# Nanobody substitutions against a Bacteroidales acyltransferase

Target, a Bacteroidales acyltransferase or one domain of it: MKIVNRLKKNITIRGLYSLWREYFGLKRKQFGYVGERVVMIPPLNIDNPANVYLYGLNKIEHCTISASIAKFVMKYGAGSAEGLSVHTGNHMRVPGKYYRSIANDDKLNSGQNFDLDVIVEEDVWLGCNVTLLAGVTIGRSSTVAAGAVVTKSLPPYCICGGVPAKPIKFYWTIDQILEHEEKLYPLEERYTRQQLEEIFSRWEKK

Starting nanobody: QVQLVESGGGLVQPGRSLRLSCAASGYSFIANDMAWYRQAPGKQRELVASITSDGSTNYADSVKGRFTISRDNGKNTVYLQMNSLKPEDTAVYYCNVFFLPYWGQGTQVTVSS

The site on the target combines a nonpolar patch (Leu116, Ile119), charged loop residues (Lys75, Glu121, Glu189) and a helical stretch from Gln194 to Trp203. At the start, the binder's CDR1 loop covers the patch and reaches target Ser153, while CDR3 meets the charged loops and the helix. Numbering is sequential along each chain and follows no antibody scheme.

All structures and binding outcomes here come from computation rather than experiment. Each variant is built on the baseline, the best design so far, and compared with it.

## 1. Positions 33 and 96

Asp33 to Asn in CDR1, with Asn96 to Gln in the framework, ranks worse. Asp33 forms a salt bridge with target Arg202, while Asn96 only grazes target Gln195. The variant cannot be placed reliably. Losing the negative charge is a plausible cause, but neither substitution is tested alone.

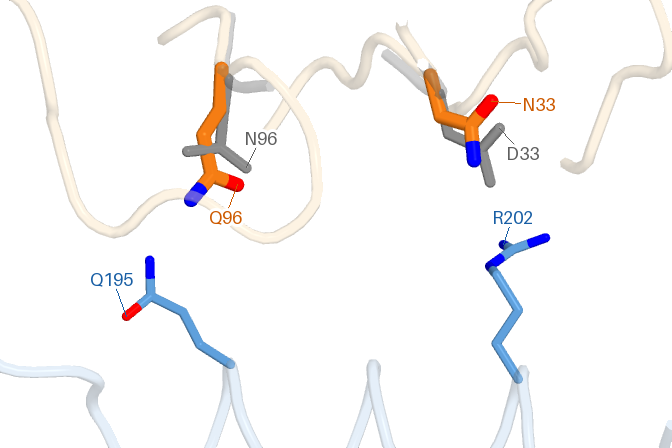
Asp33 to Asn and Asn96 to Gln near target Gln195 and Arg202, with old side chains gray, new ones orange and target residues blue. Dashes in these pictures mark polar contacts in a single prediction; the text follows the consensus of the predictions, so the two can differ.

## 2. Position 52

Thr52 to Asn in CDR2 leaves the ranking essentially unchanged. A marginal contact with target Arg202 becomes a hydrogen bond, while binder Ser28 loses its packing against target Gly135. Binder Asp33 and Ser50 already engage that arginine, so another partner may add little. Thr52 stays.

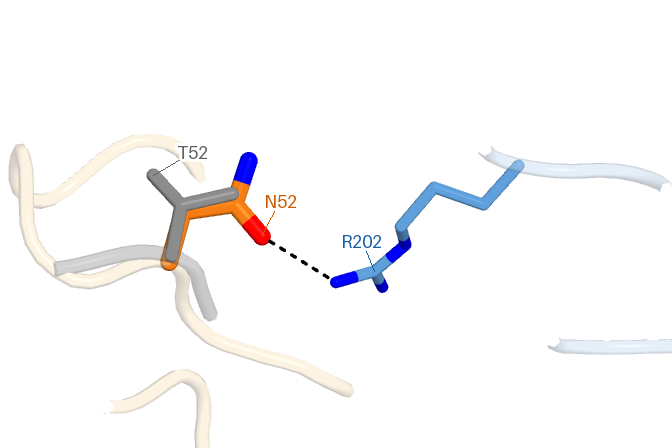
Thr52 to Asn beside target Arg202.

## 3. Position 32

With Asn32 to Gln in CDR1, the variant ranks about level and is not kept. The longer amide retains the hydrogen bond to target Ser153 and adds bonds to target Thr137 and the Gly135 backbone. Binder Tyr27 and Ser28 lose packing nearby, which may cancel the gain.

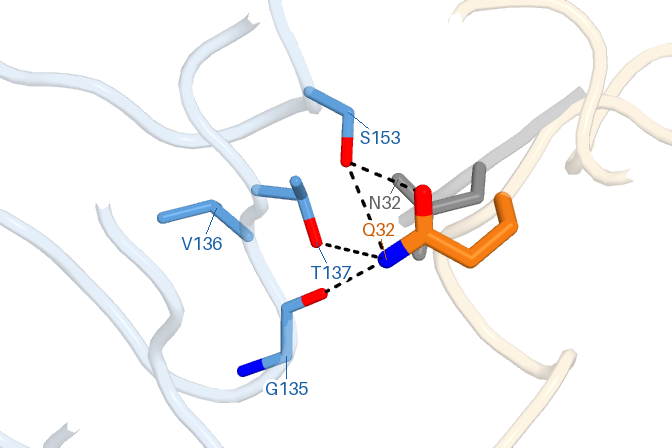
Asn32 to Gln with target Gly135, Thr137 and Ser153.

## 4. Positions 27, 33, 101 and 102

Tyr27 to Thr and Asp33 to Glu in CDR1, plus Pro101 to Tyr and Tyr102 to Gln in CDR3, give a comparable predicted binder. Thr27 gives up packing on target Ile119 and Thr137, and Gln102 loses hydrogen bonds to target Lys75 and Glu121. Glu33 preserves the salt bridge, while Tyr101 adds hydrogen bonds to target Glu122 and Arg140. Gains and losses appear to balance, and the baseline stands.

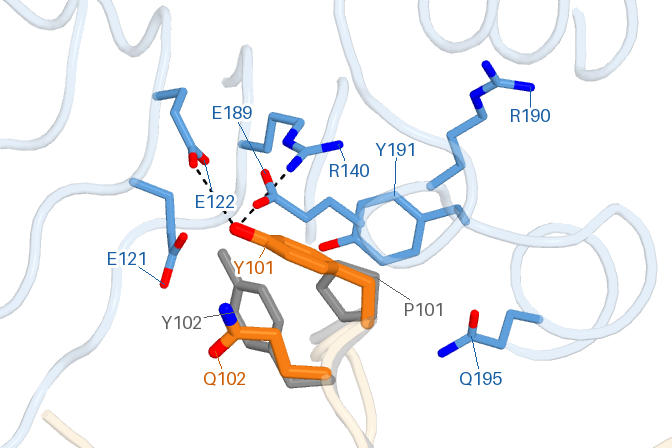
Pro101 to Tyr and Tyr102 to Gln among target Glu121, Glu122, Arg140 and Tyr191.

## 5. Positions 98 and 101

Phe98 to Ile and Pro101 to Gln, both in CDR3, rank far worse. In the baseline, Phe98 lies against target Glu198 and Arg202, and Pro101 against target Glu189 and Tyr191. No dependable model of the new complex emerges. Removing both a broad ring and a backbone restraint may unsettle the loop.

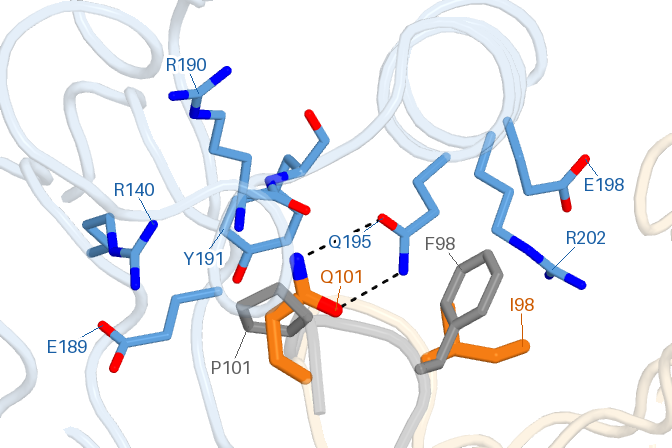
Phe98 to Ile and Pro101 to Gln near target Glu189, Tyr191, Glu198 and Arg202.

## 6. Positions 98 and 100

Phe98 to Gly with Leu100 to Arg, again in CDR3, makes a poorer predicted binder. Glycine removes the ring resting on the target helix. Arginine adds length and charge where leucine touches target Glu121 and bonds through its backbone to target Gln195. The variant's placement is uncertain, so a new salt bridge cannot be assumed.

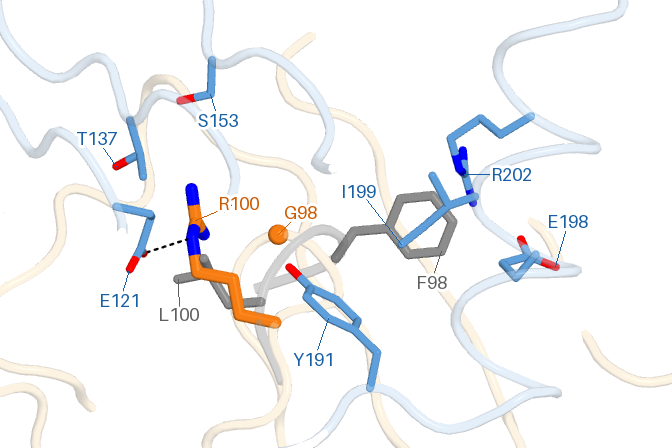
Phe98 to Gly and Leu100 to Arg near target Glu121, Glu198 and Arg202.

## 7. Position 26

Gly26 to Leu in CDR1 ranks better and becomes the baseline. Glycine hardly reaches target Asp117 and Ile119, whereas leucine packs against Ile119 on a target strand. The likely benefit is that two hydrophobic side chains now shield each other from water without displacing other contacts.

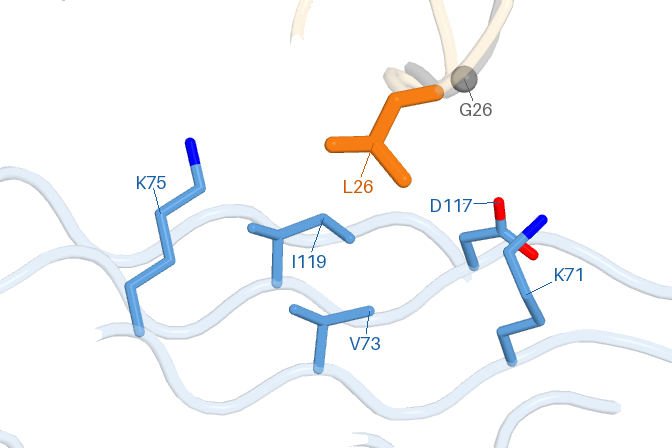
Gly26 to Leu beside target Val73, Asp117 and Ile119.

## 8. Position 100

With Leu100 to Phe in CDR3, the modelled interface deteriorates. Leucine rests against target Glu121, with its backbone bonded to target Gln195, but the variant's contacts cannot be assigned with confidence. The space may suit leucine better than a larger residue, which would also fit the earlier arginine variant.

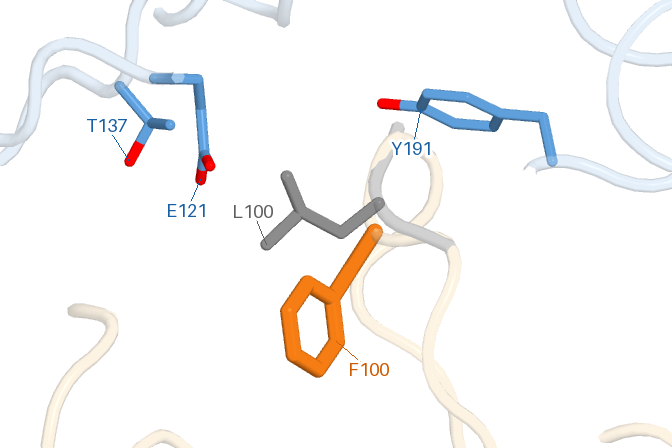
Leu100 to Phe with target Glu121, Thr137 and Tyr191.

## 9. Position 27

Tyr27 to Arg in CDR1 is a poorer predicted binder. In the current baseline, tyrosine covers target Ile119 and Thr137 and hydrogen bonds to target Lys75 and Glu121. The variant has no well-defined binding position. Arginine probably replaces the ring poorly, and the lysine may repel it.

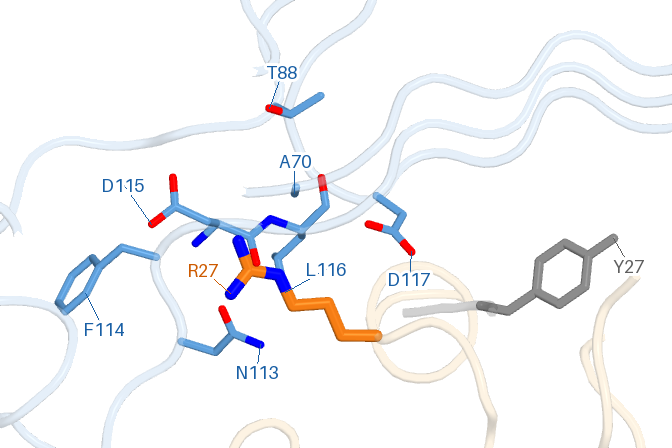
Tyr27 to Arg, overlaid on the baseline pose, near target Asn113, Leu116 and Asp117.

## 10. Positions 30 and 53

Ile30 to Pro in CDR1 and Ser53 to Pro in CDR2 together rank far better, and both are carried forward. Neither proline keeps a steady hold on the target, so the old contacts with target Leu116 and Lys152, respectively, disappear. Binder Ala31 also loses its hydrogen bonds to target Ser153.

The gains lie elsewhere: binder Ser28 bonds to the backbone of target Asp117, binder Phe98 packs against target Thr137, and binder Tyr102 bonds to target Arg140. Proline restricts the backbone and may hold the loops in a favorable shape, though each substitution's share is unknown.

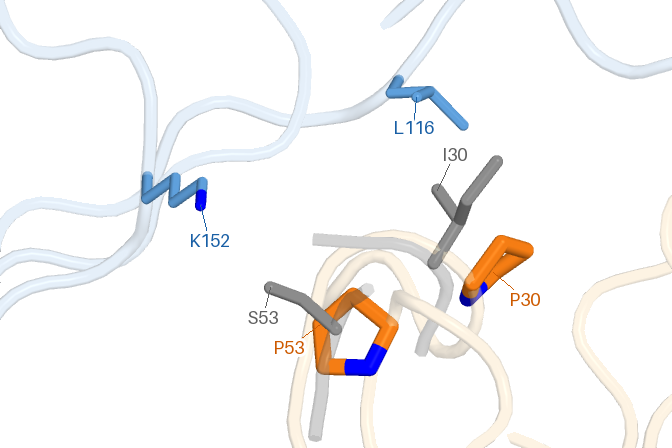
Ile30 to Pro and Ser53 to Pro with target Leu116 and Lys152.

## 11. Positions 26, 29, 30 and 31

Leu26 to Gly, Phe29 to Leu, Pro30 to Ile and Ala31 to Leu, all in CDR1, give a much poorer predicted binder. Gly26 loses the packing on target Ile119, although Ile30 regains target Leu116 and the Leu31 backbone bonds to target Ser153. Position 29 has no lasting contact either way. Reversing two previously adopted substitutions may explain the drop, but the new leucines could contribute.

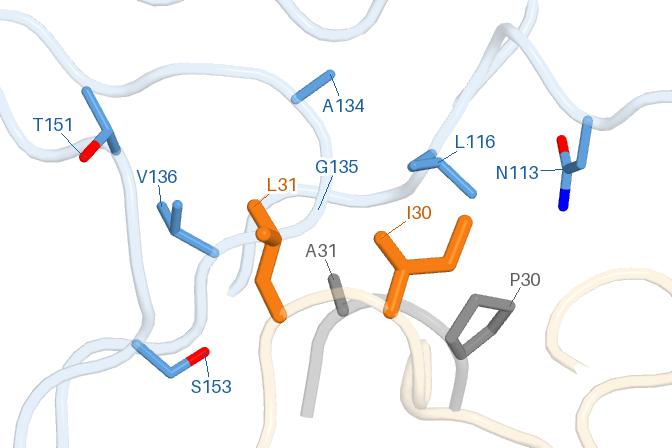
Pro30 to Ile and Ala31 to Leu near target Leu116, Gly135 and Ser153.

## 12. Position 102

After Tyr102 to Gly in CDR3, the modelled interface deteriorates sharply. Tyrosine hydrogen bonds to target Glu122 and Arg140 and lies against target Glu189, whereas glycine only skims the surface. The nanobody shifts, and its Leu26 and Tyr27 lose packing. Glutamine may have been tolerated here in variant 4 because Tyr101 supplied similar contacts.

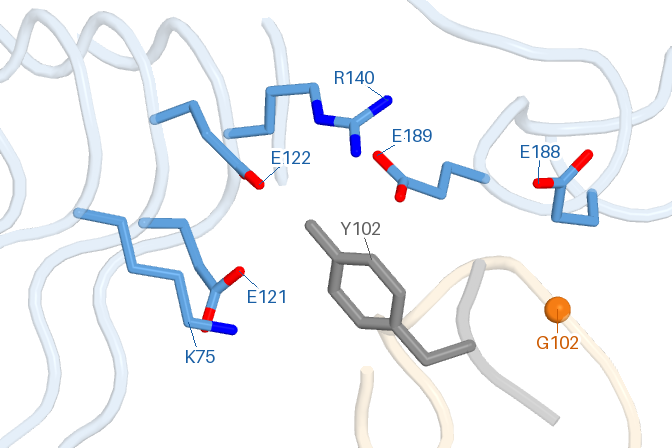
Tyr102 to Gly among target Glu122, Arg140 and Glu189.

## 13. Positions 27, 28, 98 and 101

Tyr27 to Asp and Ser28 to Asp in CDR1, with Phe98 to Asp and Pro101 to Ala in CDR3, rank far worse. All four original residues pack against the target, with Phe98 now reaching target Leu154, Pro155 and Trp203. The variant yields no trustworthy arrangement. Burying carboxylates against nonpolar surfaces is probably costly, but no single substitution can be blamed.

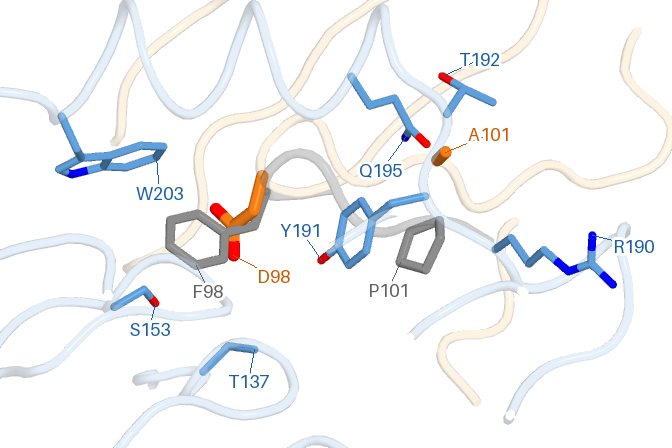
Phe98 to Asp and Pro101 to Ala, overlaid on the baseline pose, near target Thr137, Tyr191 and Trp203.

## 14. Position 32

Asn32 to His in CDR1 makes a much poorer predicted binder. Histidine keeps the hydrogen bond to target Ser153 and adds bonding and packing with target Thr137, which binder Phe98 no longer touches. Binder Tyr102 trades target Arg140 for Lys75 and Glu121. The rigid ring may disturb its neighbors more than glutamine does, but the contacts do not clearly explain so large a drop.

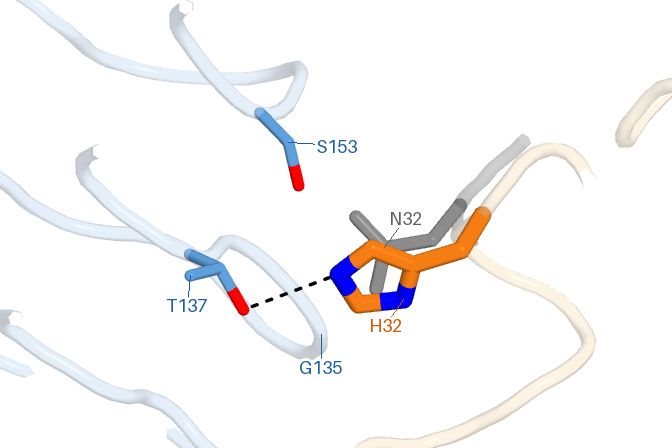
Asn32 to His with target Gly135, Thr137 and Ser153.

## 15. Position 31

With Ala31 to Ser in CDR1, the modelled interface improves, and Ser31 joins the baseline. Serine sits against target Gly135 just as alanine does, without a new hydrogen bond to the target. Binder Pro101 gains packing on target Arg190, while binder Ser28 loses its bond to target Asp117. These small changes leave the gain unexplained.

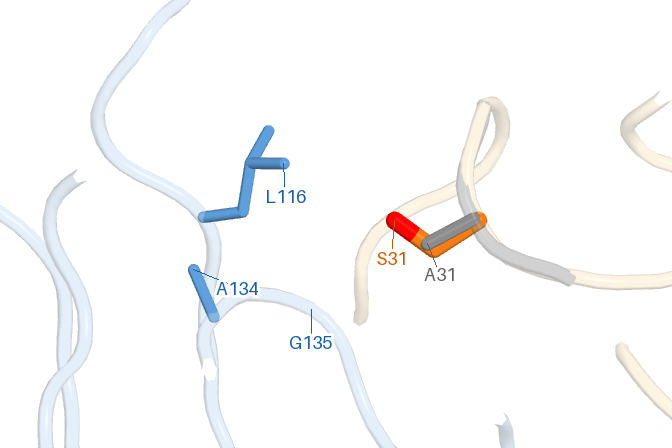
Ala31 to Ser beside target Leu116, Ala134 and Gly135.

## 16. Position 99

Phe99 to Leu in CDR3 ranks far worse. The ring lies along the target helix at Glu198, Ile199, Arg202 and Trp203. Leucine keeps only Trp203 of these and turns to target Ser153, Pro155 and Tyr191. The nanobody moves, and CDR1 loses contacts with target Lys71, Lys75 and Ile119, suggesting that the ring helps orient this baseline.

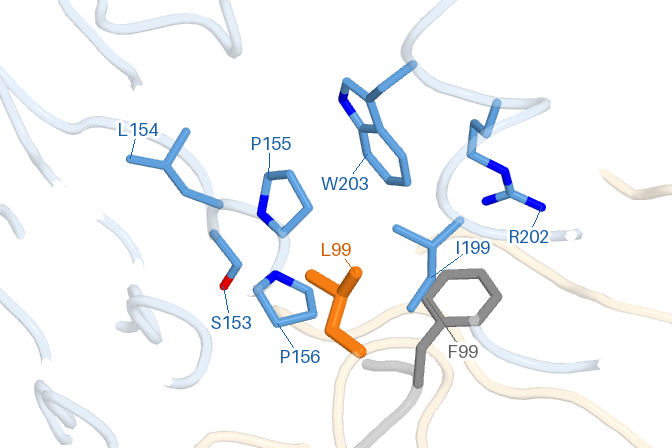
Phe99 to Leu among target Pro155, Ile199, Arg202 and Trp203.

## 17. Position 98

Phe98 to Ile in CDR3 gives a much poorer predicted binder. Phenylalanine spans target Thr137, Ser153, Leu154, Pro155 and Trp203, while isoleucine packs only against target Arg202. Binder Phe99 moves onto the vacated surface, the pose changes, and the same CDR1 contacts are lost. In this setting, the smaller side chain seems unable to hold the loop in place.

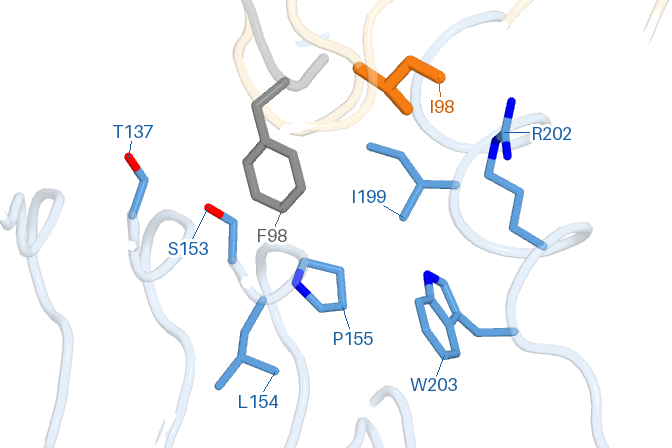
Phe98 to Ile among target Thr137, Pro155, Arg202 and Trp203.

## 18. Positions 29, 96, 98 and 99

Phe29 to Leu in CDR1, Asn96 to Ser in the framework, and Phe98 to Ile and Phe99 to Leu in CDR3 together rank better, and all are kept. Ile98 takes over target Arg202 and Trp203 from Phe99. Leu99 takes over target Thr137 from Phe98 and bonds through its backbone to target Tyr191. Binder Asp33, Ser50 and Pro101 gain contacts with the helix, while binder Tyr37, Leu100 and Tyr102 lose hydrogen bonds.

Each CDR3 substitution ranks far worse alone, so its effect depends on context. The pair may repack jointly, or Leu29 and Ser96, which make no steady target contact, may reshape the loops from within.

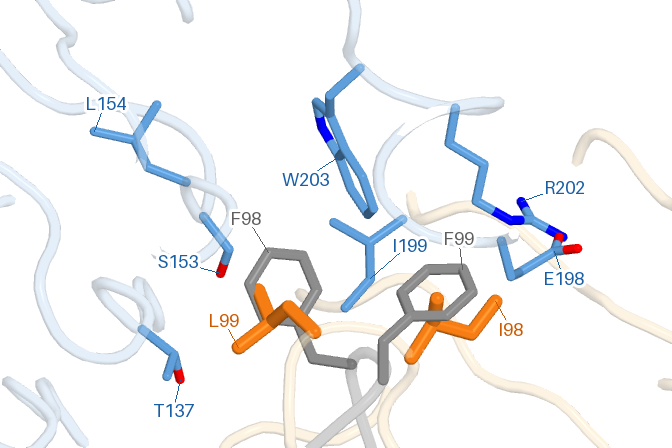
Phe98 to Ile and Phe99 to Leu with target Thr137, Arg202 and Trp203.

## The final design and what the predictions favor

Variant 18 is the best design overall, a far better predicted binder than the start, with a confidently modelled interface. It carries Leu26, Leu29, Pro30, Ser31, Pro53, Ser96, Ile98 and Leu99.

Final nanobody: QVQLVESGGGLVQPGRSLRLSCAASLYSLPSNDMAWYRQAPGKQRELVASITPDGSTNYADSVKGRFTISRDNGKNTVYLQMNSLKPEDTAVYYCSVILLPYWGQGTQVTVSS

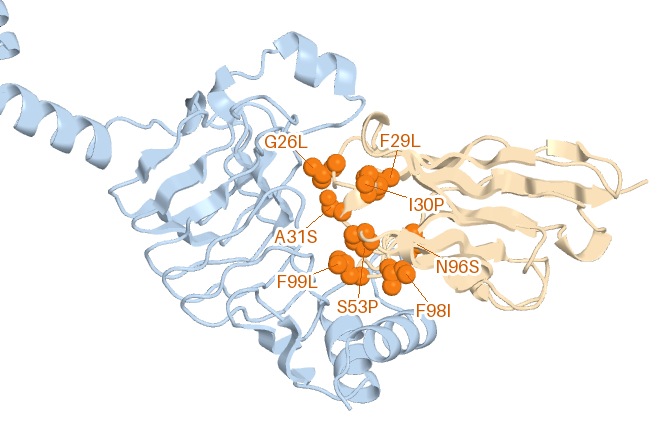
The final complex, with the target pale blue, the binder pale orange and side chains that differ from the start as orange spheres.

In CDR1, the predictions favor a hydrophobic Leu26 against target Ile119, and Tyr27 for its combination of packing and hydrogen bonds to target Lys75 and Glu121. They favor a small Ser31 beside target Gly135, an amide at binder position 32 for target Ser153, and an acid at position 33 for target Arg202. Prolines at binder positions 30 and 53 are favored as a pair, probably for loop shape.

In CDR3, the predictions favor hydrophobic residues at 98 and 99 that together cover target Thr137, Arg202 and Trp203. Two phenylalanines serve, as do Ile98 and Leu99 when accompanied by Leu29 and Ser96. Binder Leu100, Pro101 and Tyr102 complete the interface around target Glu121, Glu122, Glu189 and Tyr191.

The predictions disfavor charge at binder position 27, histidine at 32, larger residues at 100, glycine at 102, and shrinking either 98 or 99 alone. Extra hydrogen bonds are not enough to raise the ranking. The favored designs keep CDR1 and CDR3 seated on the target at the same time.